# Nanobody mutations at a helical site on a Rap1a immunity protein domain

A valine, projecting from a helix into the nanobody's aromatic side chains, marked the site on the target, a Rap1a immunity protein domain-containing protein.

Target: MKKLILTFCLLFNSCLILASNSELEILINRHVLTYGDYLKLYNSGNKSYQNIAISNLKGVMDGVSMTAAKAAVNYNTKLFCIPDNVTISDKDAMKLMENYVLSFPQHLREKRLDVNLSTTYIFALDFRYPCNK

Starting nanobody: QVQLQESGGGLVQAGGSLRLSCAASAALYNGLFVGWYRQAPGKERAAAAAAFRDGQTFAADSVKGRFTISRDNAKNTVYLQMNSLKPEDTAVYYCAAALSSGGQRIYWGQGTQVTVSS

Structure prediction before any mutation:
């Protein structure tokens, strides 16, 4: 709880992580969440909205995992080079996205909030587990 | 705790048949896919045939029409029926599976040798 709020403030040099109830109602009806939308819902203090955020992330993670499995099986292609001893939970996914955003210069980090949740997750995986030489 | 355990490999003449079996733990059997990879001498390990979580199947072009993958849900077991075997099918065959959780880790069996003599 404290760590998550502190992390958001450090990432974005802003403590306006709580959206108004009307803003949150817009976000829960949005078809595709940005990373910023995810953070607003997750940090809302409302369990129902937090569960919506977590469910969206888990759906993104499942779709990415199945796509990667199909790439490996059908095309002998690795989309990410995740070590065999690594399993990624939704908590791990949040850390991956946070670390990815932290890799940008501070003046560019706020722009990352407007990137889709799925894009942020995929690029966070690629940042952490690249398949380069 | 139980991993993947293959059986059914061996020596067979060209044109013959073999049936491989892979017993899997419940978590692996119900994961993203269960299937068979093979590795011939000097080659990279590659998928020969697989069954995905949704019931879709894959077979490499080199084995289409000759290899058939099937499941026994009661035994958490996947079978590979290999017909019209060719010397090019000679390889170590590995049962492979991936869990539903988050990553793309592939779990491997110990491997079973299939040798096709001409």
């Amino acid at each position: 709880m404290k760590k998550l709020i502190l992390t958001f403030c450090l990432l974005f040099n802003s403590c306006l992580i709580l959206a108004s109830n009307s803003e949150l109602e817009i976000l829960i009806n949005r078809h595709v969440l940005t990373y910023g939308d995810y953070l607003k819902l997750y940090n809302s203090g409302n369990k129902s909205y937090q569960n919506i955020a977590i469910s969206n992330l888990k759906g993104v993670m499942d779709g990415v995992s199945m796509t990667a499995a199909k790439a490996a099986v059908n095309y002998n292609t690795k989309l990410f080079c995740i070590p065999d001893n690594v399993t990624i939970s939704d908590k791990d996914a949040m850390k991956l996205m946070e670390n990815y955003v932290l890799s940008f210069p501070q003046h560019l980090r706020e722009k990352r909030l407007d990137v889709n949740l799925s894009t942020t997750y995929i690029f966070a995986l690629d940042f952490r587990y690249p398949c380069n030489k | 705790q139980v991993q993947l355990q293959e059986s059914g490999g061996g020596l067979v003449q060209a044109g013959g048949s073999l049936r491989l079996s892979c017993a899997a733990s419940a978590a692996l059997y119900n994961g993203l896919f269960v299937g068979w990879y093979r590795q011939a001498p000097g080659k990279e390990r590659a998928a020969a045939a697989a069954a995905f979580r949704d019931g879709q199947t894959f077979a490499a072009d080199s084995v289409k029409g000759r290899f058939t993958i099937s499941r026994d849900n009661a035994k958490n077991t996947v079978y590979l029926q290999m017909n019209s075997l060719k010397p090019e099918d000679t390889a170590v065959y590995y049962c492979a599976a991936a869990l539903s959780s988050g990553g793309q880790r592939i779990y491997w069996g110990q491997g079973t040798q299939v040798t096709v003599s001409s």

Nothing was measured: the structures were predicted, and every binding outcome was inferred from them. Residues are numbered sequentially along each chain, not by an antibody scheme.

That valine, Val73, initially lay against binder Phe33, Ala47, Phe52 and Phe58, while CDR3 reached target Ser65, Ala68 and Asp84. Each mutant was built on and compared with the template, the best design so far.

## 1. F33L

Phe33 in CDR1 rested on target Ala69 and Val73. With leucine there, predicted binding was far weaker. No reliable pose emerged, suggesting that the smaller side chain could not replace the ring's broad cover of the helix.

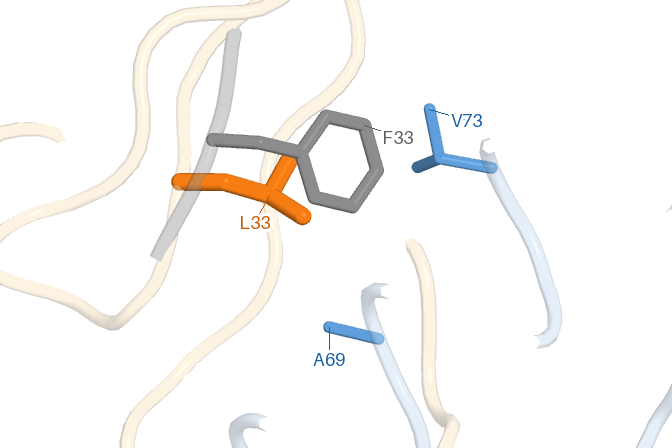
F33L beside target Ala69 and Val73, with the old side chain gray, the new one orange and target residues blue. Only one of the repeated predictions is pictured each time, with dashes for its possible hydrogen bonds; the description keeps to bonds found in a majority of the models.

## 2. F58L

Phe58 in CDR2 lay against target Val73 and Asn74. The leucine mutant came out far behind in the prediction. It could not be placed with confidence, so hydrophobicity alone was probably insufficient here.

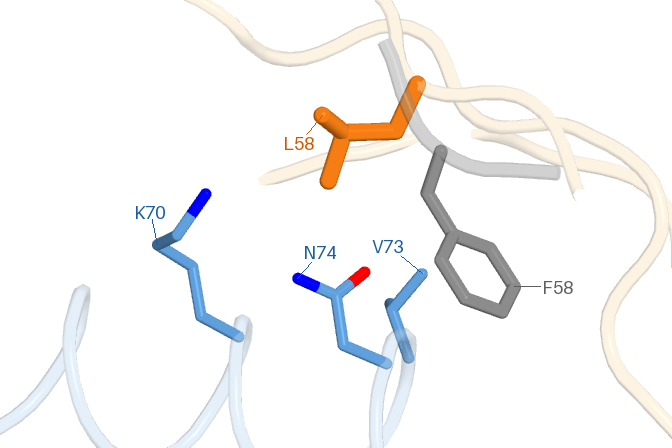
F58L with target Lys70, Val73 and Asn74.

## 3. F58I

Isoleucine replaced the same ring over target Val73 and Asn74. Computed binding fell sharply, and the pose was uncertain. Neither branched side chain seemed to supply phenylalanine's reach or flat face.

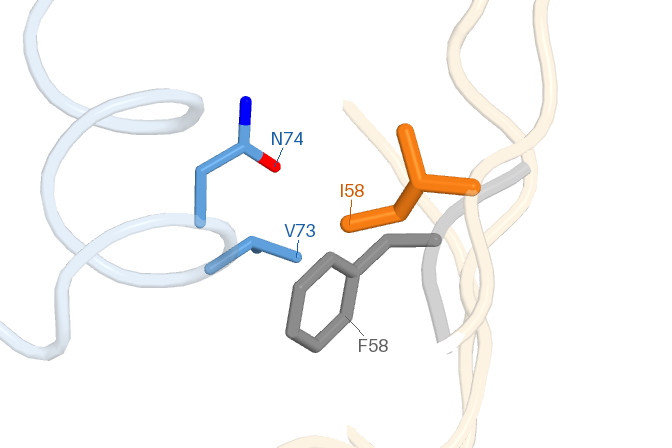
F58I with target Val73 and Asn74.

## 4. R53I+F58Y

In CDR2, Arg53 formed a salt bridge with target Asp62 and touched Met66, while binder Phe58 covered target Val73 and Asn74. The mutant was predicted to bind far worse and had no dependable pose. The lost charge or the added hydroxyl could have been responsible.

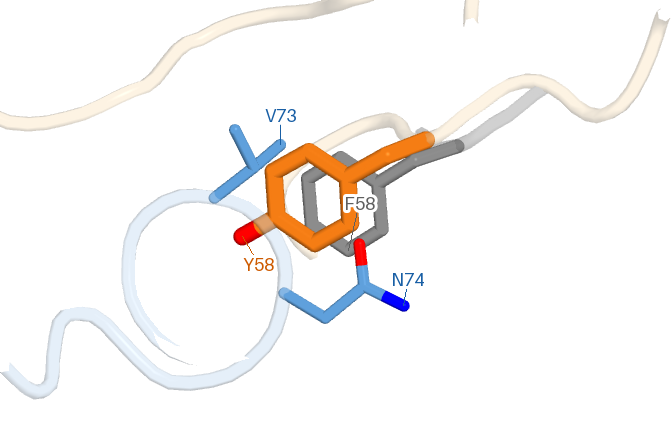
F58Y with target Val73 and Asn74.

## 5. F33L+R105Q

Binder Phe33 contacted target Ala69 and Val73, and Arg105 in CDR3 hydrogen-bonded to the backbone of target Asp84. Predicted binding was much weaker, with no trustworthy pose. F33L alone had done the same, leaving the glutamine's effect unknown.

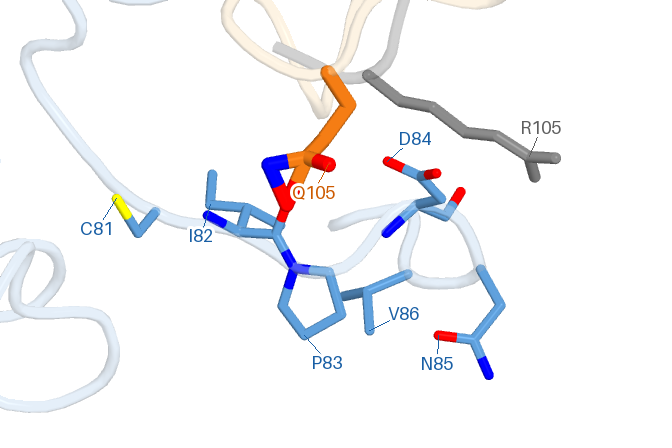
R105Q with the target loop from Cys81 to Val86.

## 6. A50L

Ala50 in CDR2 only grazed target Val73. Enlarging it to leucine sent computed binding steeply down. The complex was not confidently modelled, perhaps because leucine crowded the aromatic residues around that valine.

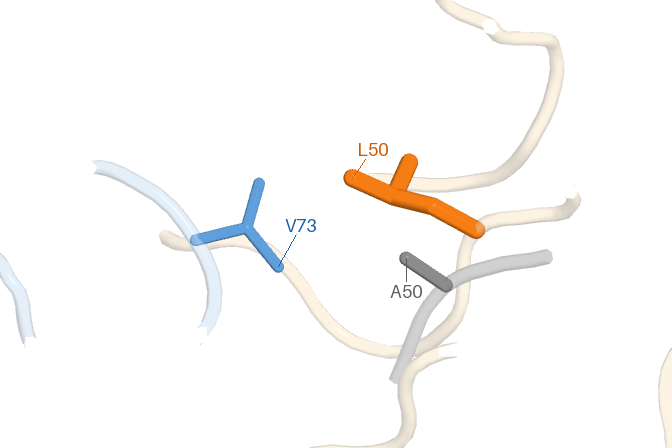
A50L with target Val73.

## 7. S101N+Q104Y

In CDR3, Ser101 brushed target Thr87 and Ile88, and Gln104 leaned on target Ala68. The pair came out ahead in the prediction and became the template.

Binder Asn101 lay against target Ile82, hydrogen-bonded to the Val86 backbone and paired backbone to backbone with Ile88. Binder Tyr104 covered target Ala68, Ala69 and Ala72, while binder Ser100 and the Gly103 backbone gained hydrogen bonds to target Ser65. Both loop anchoring and burial of the alanines may have helped; their contributions were not separated.

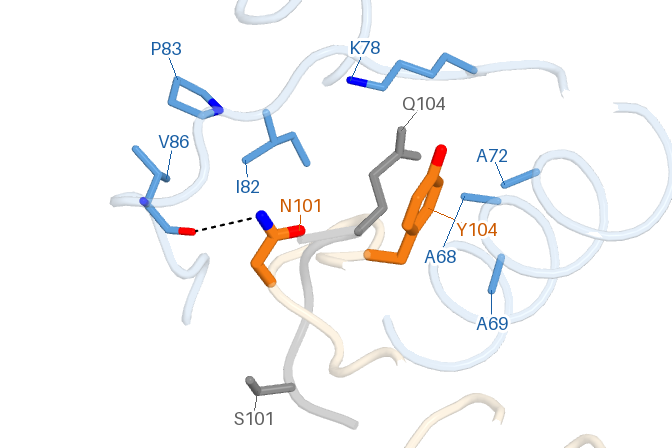
S101N+Q104Y with target residues including Ala68, Ala69, Ala72, Ile82 and Val86.

## 8. G102R

The backbone of Gly102 in CDR3 hydrogen-bonded to target Ser65. The arginine mutant was predicted to bind much worse. Its positive charge sat near target Lys58, binder Ser100 lost its bond to target Ser65, and binder Asn101 lost target Ile82 and Val86. Repulsion and bulk probably disturbed the loop.

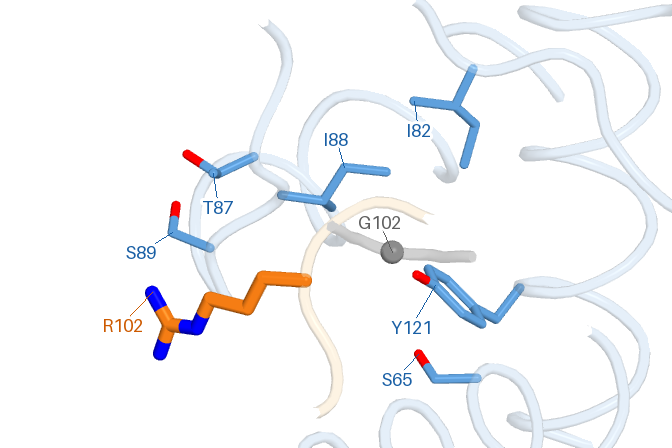
G102R with target residues including Ser65, Ile82, Ile88 and Tyr121.

## 9. Y104L

Binder Tyr104 spanned target Ala68, Ala69 and Ala72. With leucine, computed binding went up, and the mutation joined S101N in the template.

Leu104 retained target Ala68 and Ala69. Framework Tyr37 gained a hydrogen bond to the target Ala72 backbone, and binder Ala50 and Phe52 settled onto target Val73 and Ala69, respectively. Binder Leu32 left target Ala69, and binder Asn101 and Gly102 lost their respective bonds to target Val86 and Ser65. A compact nonpolar side chain may have suited the alanines while letting the nanobody's body sit closer.

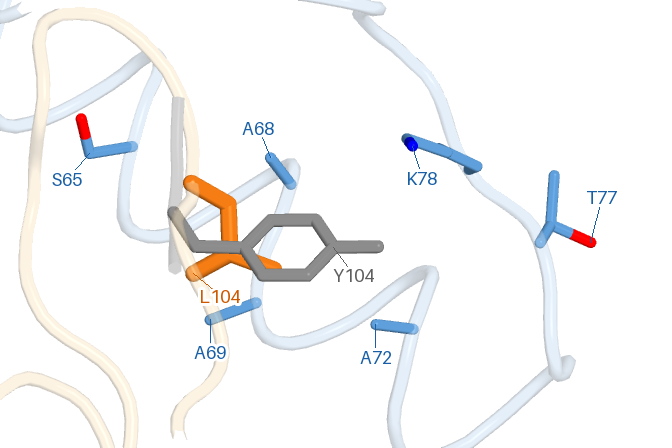
Y104L with target residues including Ala68, Ala69 and Ala72.

## 10. F58Y+G102Q

Binder Phe58 touched target Val73 and Asn74, and the binder's Gly102 backbone now bonded to target Tyr121. This mutant fell far behind the template in the prediction.

Tyr58 kept the ring's contacts and Gln102 met target Thr87, but the contacts recently gained by binder Tyr37, Ala50 and Phe52 disappeared. Either the hydroxyl or a side chain in place of glycine might have shifted the fit.

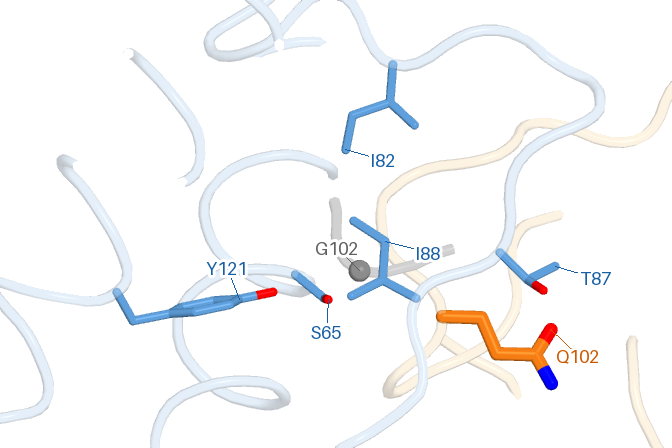
G102Q with target Ser65, Ile82, Thr87, Ile88 and Tyr121.

## 11. R53S

Binder Arg53 paired with the negative charge of target Asp62. Predicted binding was weaker with serine. The short, neutral side chain only skimmed target Met66, making the lost salt bridge the likely cause.

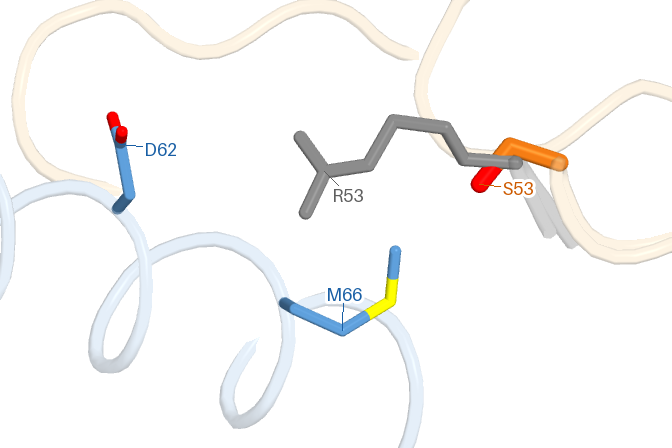
R53S with target Asp62 and Met66.

## 12. R105Y

Binder Arg105 lay along target Asp84 and bonded to its backbone. Tyrosine lowered computed binding greatly. It kept both interactions, so these did not explain the drop. Lost charge attraction to the aspartate may have mattered, as may the separation of binder Ala50, Phe52 and Ser100 from target Val73, Ala69 and Ser65, respectively.

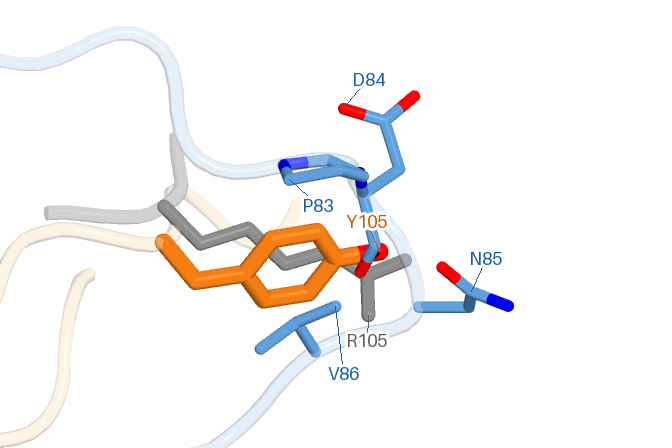
R105Y with target Pro83, Asp84, Asn85 and Val86.

## 13. S100G+R105I

Binder Ser100 hydrogen-bonded to target Ser65, and binder Arg105 to the target Asp84 backbone. The double mutant was predicted to bind worse. Gly100 scarcely reached Ser65, Ile105 lay on target Val86 and Thr87 instead, and binder Asn101 lost target Ile82. The new nonpolar contacts apparently did not repay these losses.

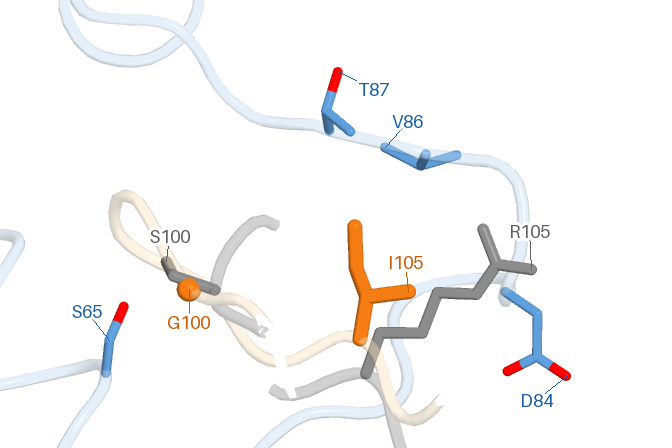
S100G+R105I with target Ser65, Asp84, Val86 and Thr87.

## 14. N101W+R105K

Binder Asn101 engaged target Ile82 and the Ile88 backbone, while binder Arg105 held target Asp84. Predicted binding was far weaker. Lys105 preserved the charge and the Asp84 contacts, whereas Trp101 left the target loop for target Lys58. This suggested that tryptophan was too bulky, although neither mutation was tested alone.

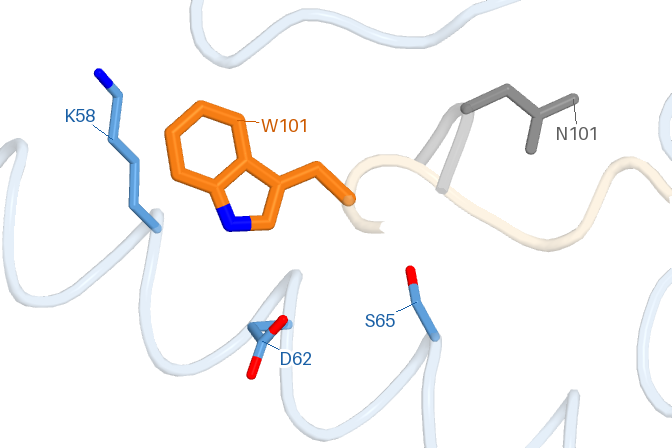
N101W with target Lys58, Asp62 and Ser65, the old binder superimposed on the new pose.

## 15. F52H+G103S

Phe52 in CDR2 stretched across target Met66, Ala69, Lys70 and Val73, and the backbone of binder Gly103 bonded to target Ser65. The mutant came out far behind in the prediction, without a credible pose. A polar ring may have suited the helix poorly, or serine may have restricted the CDR3 backbone.

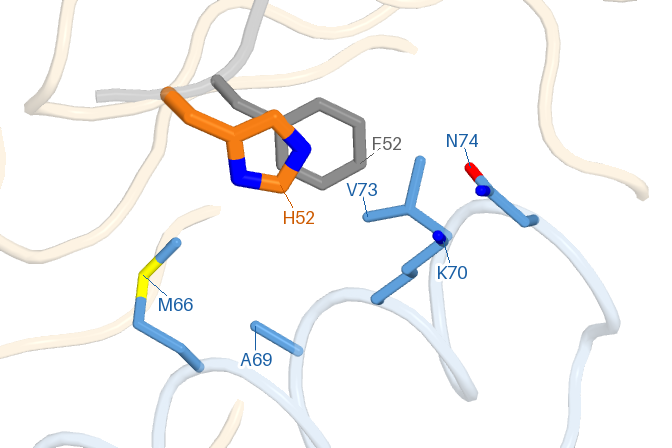
F52H with target Met66, Ala69, Lys70, Val73 and Asn74.

## 16. L104Q+R105H

Binder Leu104 covered target Ala68 and Ala69, and binder Arg105 bonded to the target Asp84 backbone. Computed binding dropped steeply.

Gln104 kept Ala68 and bonded to the target Phe80 backbone, and His105 bonded to Asp84. However, binder Tyr37, Ala50 and Phe52 lost contacts with the helix. The new hydrogen bonds probably could not offset reduced nonpolar cover or the loss of arginine's charge.

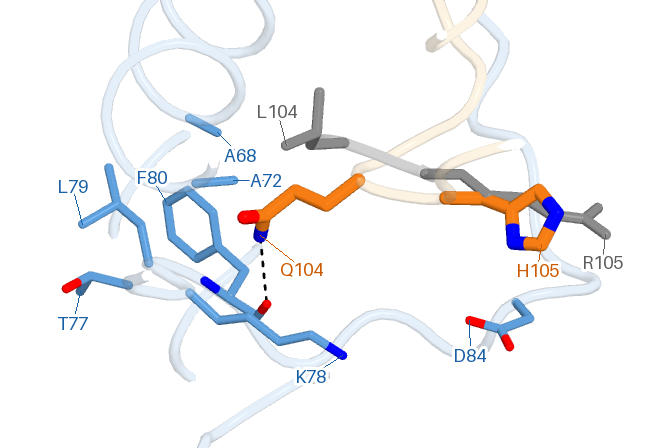
L104Q+R105H with target residues including Ala68, Ala72, Phe80 and Asp84.

## 17. F58L+G102S

Binder Phe58 rested on target Val73 and Asn74, and binder Gly102 bonded through its backbone to target Tyr121. The mutant was predicted to bind far worse, and its placement was unresolved. F58L had done likewise on the starting design, so serine's share remained unclear.

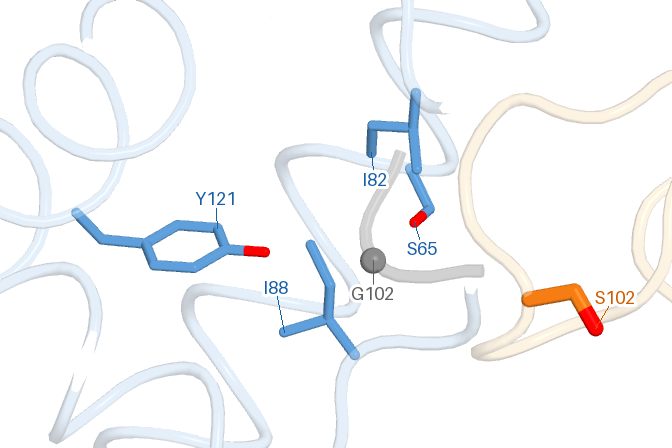
G102S with target Ser65, Ile82, Ile88 and Tyr121, the mutant superimposed on the template's pose.

## The final design and what the predictions favored

The best design was mutant 9, carrying S101N+Q104L relative to the start. It was predicted to bind far better than the starting nanobody, with a confidently modelled interface.

Final nanobody: QVQLQESGGGLVQAGGSLRLSCAASAALYNGLFVGWYRQAPGKERAAAAAAFRDGQTFAADSVKGRFTISRDNAKNTVYLQMNSLKPEDTAVYYCAAALSNGGLRIYWGQGTQVTVSS

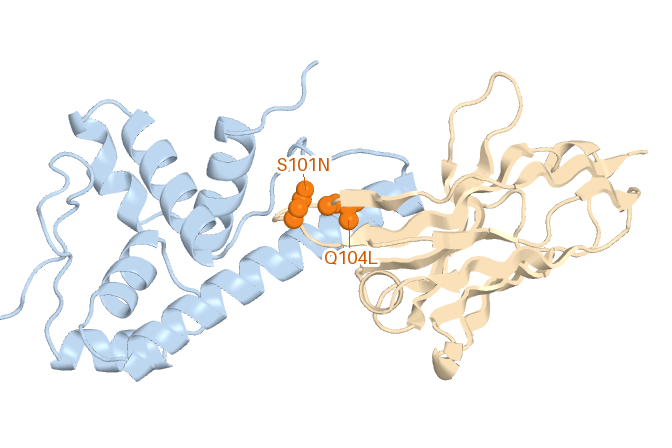
The final complex, with the target pale blue, the binder pale orange and side chains that differ from the start as orange spheres.

The predictions favored nonpolar cover for the target helix: binder Phe33, Phe52 and Phe58 around target Val73, a small alanine at binder position 50, and leucine at 104 over target Ala68 and Ala69. Polar anchors completed the interface, with binder Arg53 at target Asp62, binder Arg105 at target Asp84, and framework Tyr37 at the target Ala72 backbone. In CDR3, the favored Ser100, Asn101, Gly102 and Gly103 offered hydrogen bonds to target Ser65, Ile88 and Tyr121 with little bulk.

Single mutations argued against aliphatic replacements for the rings at binder positions 33 and 58, extra bulk at 50, arginine at 102, and giving up Arg53 or Arg105. Evidence against changing positions 52, 100, 101 and 103 came only from double mutants and was less certain. New contacts did not ensure stronger predicted binding, especially when they came at the cost of the fit around target Ala69 and Val73.